Student: The target is a bacterial PIN domain-containing protein: MKFLLDTHAFIWLNSSPEKLSARVRGHCEQGTDRFYLSLVSPWEMQIKRQLGKLSYDPINDQLVRANLDRNNINLLPISLVHVEQLAQLPMHHRDPFDRMLVAQAQIEGMTLITADTALAPYDVAILW

The starting nanobody is: EVQLLESGGGEVQPGGSLRLSCAASGFNFSNWPMSWYRQAPGKQREWVSVIHQDGSTNYAESVKGRFTISRDNAKNTLYLQMSSLRAEDTAVYYCAKIQYVNPRPPESDVAYWGQGTLVTVKP

This is the structural model for those sequences.
Amino acid sequence: MKFLLDTHAFIWLNSSPEKLSARVRGHCEQGTDRFYLSLVSPWEMQIKRQLGKLSYDPINDQLVRANLDRNNINLLPISLVHVEQLAQLPMHHRDPFDRMLVAQAQIEGMTLITADTALAPYDVAILW
Amino acid sequence: EVQLLESGGGEVQPGGSLRLSCAASGFNFSNWPMSWYRQAPGKQREWVSVIHQDGSTNYAESVKGRFTISRDNAKNTLYLQMSSLRAEDTAVYYCAKIQYVNPRPPESDVAYWGQGTLVTVKP
């Protein structure tokens, strides 16, 4: 399967893997799945760090790249088709980072890895 | 709107076979886990089988080796091939769209239920 990590799942995978569900950890250990991190997540983390809201530190190119390599995570860029898909999303909630992740998962045929039940109303399958 | 329309139920003798179908519409079928559940008269609804987006499957122990779940993403259709049917397989069978990737999805994982189709196994 193709999985798209949300921002918290990526942070926890690297710093607090016990906060991941057993199912998420099981899929990470199997080695048969492809994991993705959207550029949206490093962007969100930079904003939160500048605002003093992120306790996980630091986010820089070396740390993100090292964590991607260590966990075999593919970086997913943002494309125009992803941005265009936002117009098709119902307004279930307002978090622009989560909405972009949902749009990318829909376009790329990915299952979203998230503990956030607020995302369940979207047309996206979830692993947790 | 999401629709799940089951068909293929009916009466069959013990040892017989049936193929259930579930026509899906209103969502991107290929992106979702899909499952069958069943409810025998006077009993709680129970999970039968799941098929995930990658085609991987899991079965309840009571049906393993006799039932085969499959999907045709080009036709937006879920199937359950039932063979070696027994009296205890008599139930209303429900197609379900599943919210979470789970090898044994509980009913709380169900995003949407079909209307059900009756299977009766009679001697």

Tutor: All structures and outcomes here come from computed predictions, not measurements.

Student: Binder Gln99 contacts target Ala120 and hydrogen-bonds to the backbones of Val124 and Ile126; binder Asp109 has no steady contact. Does Gln99Asn/Asp109Ser leave predicted binding unchanged?

Tutor: No, predicted binding drops sharply, and no reliable complex emerges. Asparagine may be too short to reach the target backbone, though Asp109Ser could contribute. The starting design remains our reference.

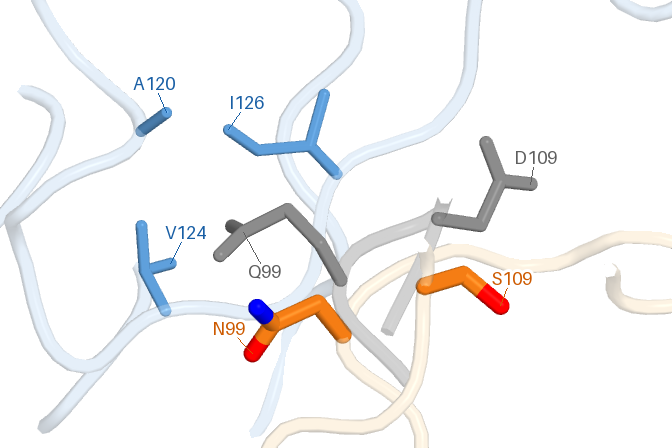
Gln99Asn/Asp109Ser, with old side chains gray, new ones orange, and target Ala120, Val124 and Ile126 blue. Each close-up shows one of several predicted models, with close polar atoms joined by dashes; a bond that most other predictions lack is treated as absent in the text.

Student: Neither Asn28 nor Ser56 of the binder consistently touches the target. Does Asn28Arg/Ser56Lys lose or gain predicted affinity relative to the reference?

Tutor: It gains predicted affinity and becomes the reference. Arg28 forms a salt bridge with target Asp123, while Lys56 grazes target Thr32. The charge pairing is the likelier cause, but neither mutation appears alone.

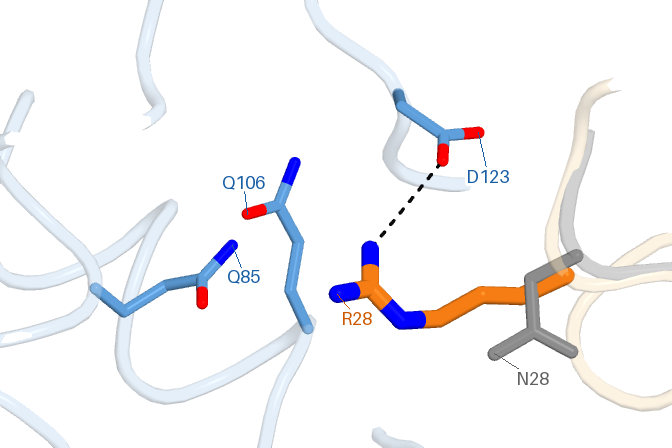
Asn28Arg with target Gln85, Gln106 and Asp123.

Student: In CDR3, Val101 rests against target Met1 and Leu127 and pairs backbones with Ile126. Is modelled binding gained or reduced with Val101Ser?

Tutor: Greatly reduced in the model, with no dependable placement. Small, polar serine probably cannot replace valine against those hydrophobic side chains.

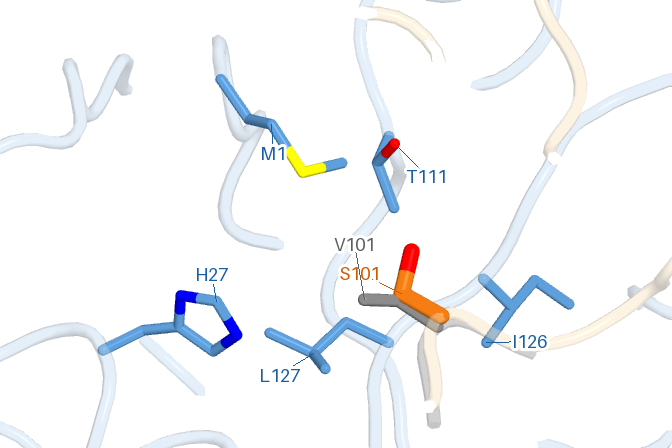
Val101Ser with target Met1, Ile126 and Leu127.

Student: Binder Arg28 holds that salt bridge, and Tyr100 lies against target Ile126. Is predicted binding better after Arg28Pro/Tyr100Trp, or not?

Tutor: It's predicted to be much worse, and the binder's position becomes uncertain. Proline removes the charge and constrains CDR1, while tryptophan adds bulk to CDR3; either could be responsible.

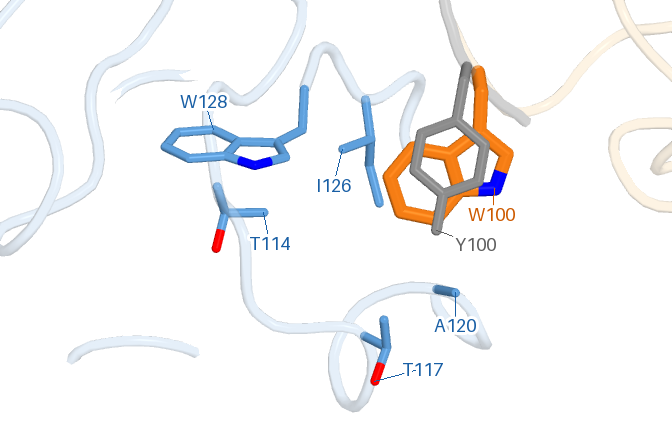
Tyr100Trp with target Ala120, Ile126 and Trp128.

Student: Asn102 in CDR3 meets Arg23 on a target helix. Tell me what Asn102Leu does to computed affinity.

Tutor: It lowers computed affinity substantially. Leucine still touches Arg23, but binder Arg28 loses its salt bridge. A polar amide may suit this charged neighbour better, although that leaves the distant loss unexplained.

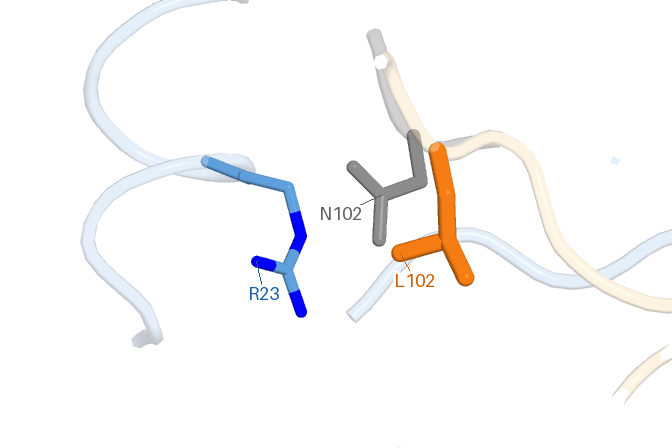
Asn102Leu with target Arg23.

Student: Gln53 in CDR2 hydrogen-bonds to Thr111 on a target strand. What verdict would you give Gln53Tyr?

Tutor: Very unfavourable; predicted binding falls, with no convincing arrangement of the pair. A rigid aromatic ring probably cannot place its hydroxyl where glutamine puts its amide.

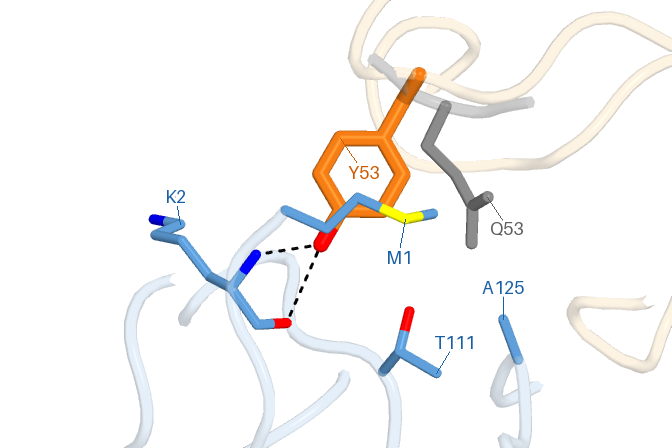
Gln53Tyr with target Met1, Thr111 and Ala125.

Student: At that same contact with target Thr111, does Gln53Leu leave expected binding unchanged?

Tutor: No, expected binding goes far down, again without a reliable complex. Leucine is near glutamine's size but its side chain cannot hydrogen-bond, which suggests that a well-placed polar group matters here.

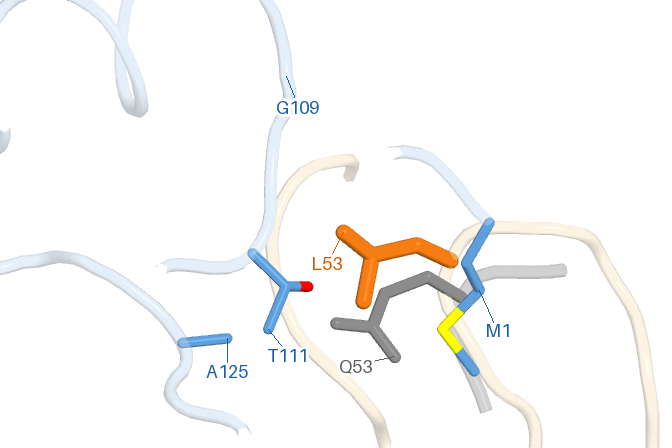
Gln53Leu with target Met1, Gly109 and Thr111.

Student: Back to binder Asn102, beside target Arg23. Does the Asn102Glu mutant lose or gain predicted affinity?

Tutor: It loses a great deal in the prediction and finds no settled position. Opposite charges look attractive, but glutamate is also longer, so this spot may need asparagine's compact, neutral shape.

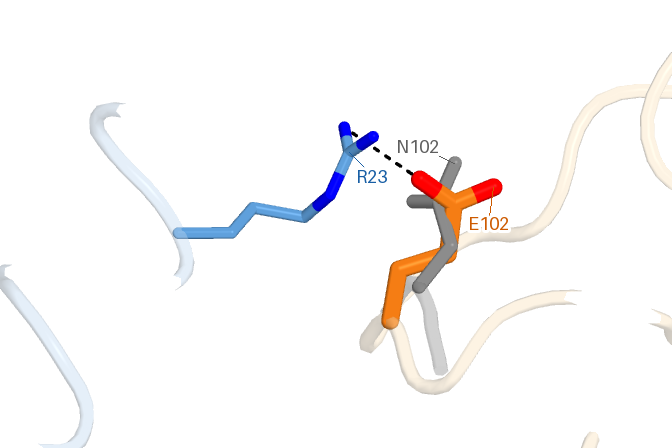
Asn102Glu with target Arg23.

Student: Binder Tyr100 and Asn102 touch target Ile126 and Arg23, respectively. Is modelled binding gained or reduced with Tyr100Phe/Asn102Gln?

Tutor: Modelled binding is reduced. Both contacts persist and binder Asn31 settles against target Gly109, but the Arg28 salt bridge disappears. The missing hydroxyl or the longer amide might shift how the binder sits.

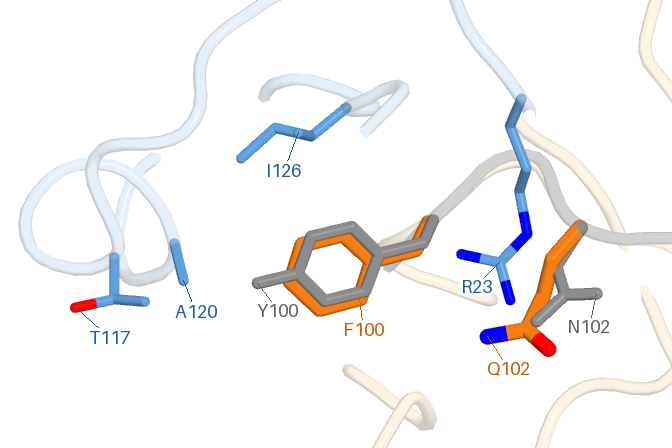
Tyr100Phe/Asn102Gln with target Arg23, Ala120 and Ile126.

Student: Binder Asn31 skims target Gln106, Gly109 and Ala125. Binder Asp54 touches target Met1, near the like-charged Asp33. Is predicted binding better after Asn31Ser/Asp54Asn, or not?

Tutor: No, it's predicted to be far worse. Asn54 keeps the Met1 contact, and Ser31 still brushes Gly109 and Ala125. Removing a repulsion would ordinarily help, so the contacts don't explain this drop.

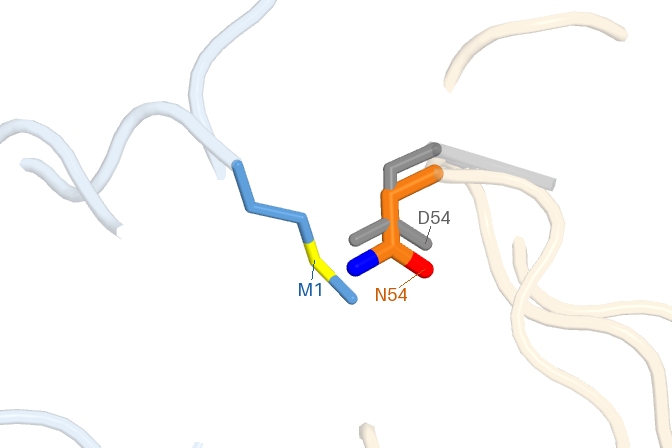
Asp54Asn with target Met1.

Student: In the reference, Gln99 bonds to the target backbone at Ala120, Val124 and Ile126, and Asn102 meets target Arg23. Tell me what Gln99Met/Asn102Glu does to computed affinity.

Tutor: It lowers computed affinity steeply, leaving no trustworthy complex. Methionine lacks glutamine's hydrogen-bonding amide, but Asn102Glu is already very damaging alone, so methionine's share is unknown.

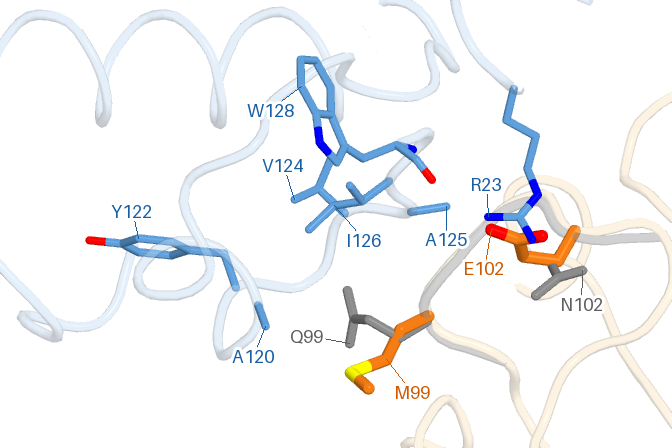
Gln99Met/Asn102Glu laid onto the reference's pose, with target Arg23, Ala120, Val124 and Ile126.

Student: Asn31 in CDR1 has only those glancing contacts with target Gln106, Gly109 and Ala125. What verdict would you give Asn31Tyr?

Tutor: Unfavourable; predicted binding goes down. Tyrosine leans on Gly109, but target Asp123 loses both its salt bridge to binder Arg28 and its hydrogen bond to binder Trp32. Accommodating the ring may displace CDR1.

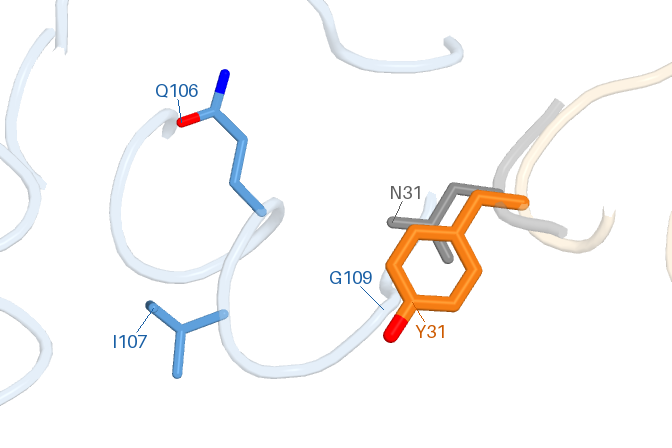
Asn31Tyr with target Gln106, Ile107 and Gly109.

Student: Binder Phe27 just reaches target Asp123, and Asn31 has the same light contacts. Does Phe27His/Asn31Gln leave expected binding unchanged?

Tutor: No, expected binding goes up, making this mutant the reference. His27 still only grazes Asp123, whereas Gln31 hydrogen-bonds to the backbone of target Gln106 and rests on Gly109. Binder Gln99 gains packing against target Ile126, while Trp32 loses it against target Ala125. Glutamine plausibly adds reach without tyrosine's bulk, though His27 may contribute.

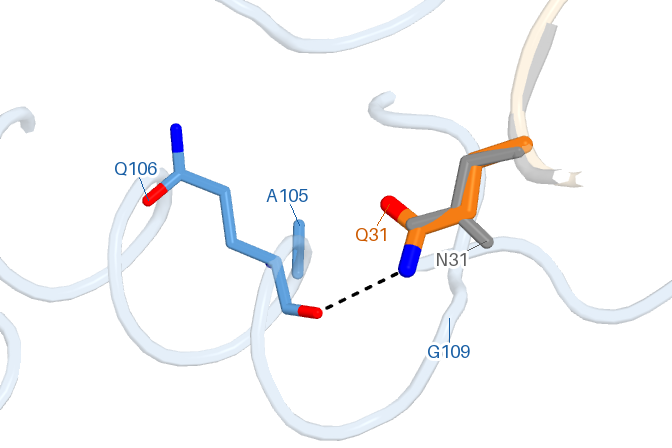
Asn31Gln with target Ala105, Gln106 and Gly109.

Student: Binder Trp32 hydrogen-bonds to target Asp123 and lies against it and Val124. Binder Gln53 touches target Met1 and bonds to Thr111. Does Trp32Lys/Gln53Val lose or gain predicted affinity?

Tutor: It loses predicted affinity heavily, with no clear bound arrangement. Valine cannot make glutamine's side-chain hydrogen bond, which fits the other losses at position 53, but lysine's effect can't be separated.

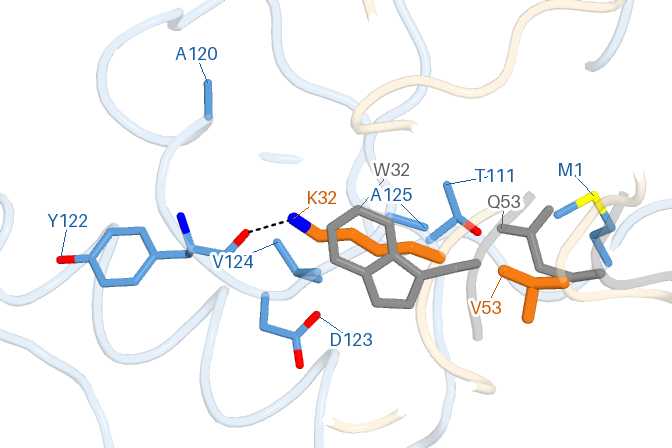
Trp32Lys/Gln53Val with target Met1, Thr111, Asp123 and Val124.

Student: Take binder Trp32 alone, against target Asp123 and Val124. Is modelled binding gained or reduced with Trp32His?

Tutor: Gained in the model, so the mutation is kept. Histidine preserves the Asp123 hydrogen bond and fits against target Val124 and Ala125, although binder Gln99 loses its bond to the backbone of target Ala120. A smaller ring that still donates a hydrogen bond may suit this loop better.

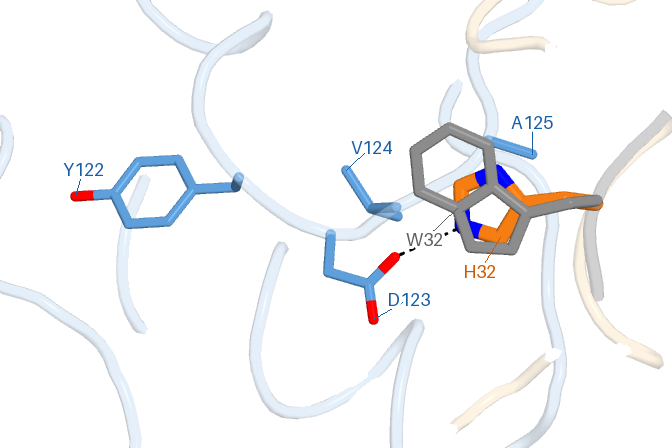
Trp32His with target Asp123, Val124 and Ala125.

Student: Which design is best overall?

Tutor: The one carrying Phe27His/Asn28Arg/Asn31Gln/Trp32His/Ser56Lys, which has a confidently modelled interface and is predicted to bind far better than the start: EVQLLESGGGEVQPGGSLRLSCAASGHRFSQHPMSWYRQAPGKQREWVSVIHQDGKTNYAESVKGRFTISRDNAKNTLYLQMSSLRAEDTAVYYCAKIQYVNPRPPESDVAYWGQGTLVTVKP

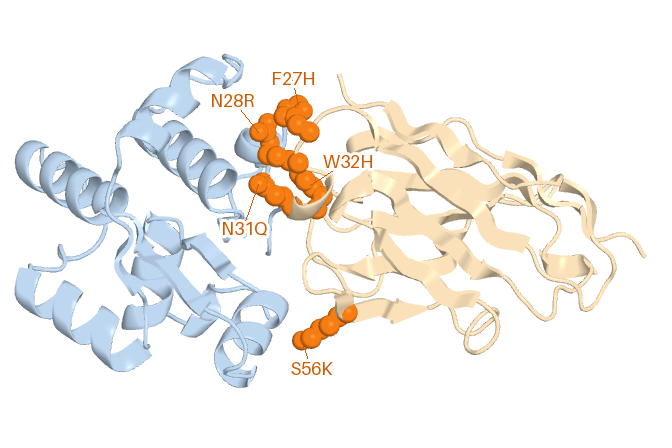
The final complex, with the target pale blue, the binder pale orange, and side chains differing from the start as orange spheres.

Student: What does this target want from a binder?

Tutor: The predictions favor a grip on the target loop from Asp123 to Leu127. The binder surrounds Asp123 with positive charges from Arg28 and Lys97 and a hydrogen bond from the compact His32. In CDR3, Gln99 and Val101 pair backbones with target Ile126, aromatic Tyr100 lies against it, and the hydrophobic valine covers target Met1 and Leu127.

Around that core, they favor amides of suitable length: Gln31 toward the backbone of target Gln106, Gln53 toward target Thr111, and Asn102 beside target Arg23. They disfavor serine at binder position 101, tyrosine at 31, tyrosine or leucine at 53, and leucine or glutamate at 102. Binder Asp54, Gln99 and Tyr100 also look worth keeping, though that evidence comes only from paired mutations. Finally, they argue against adding a contact at the expense of the bonds to target Asp123.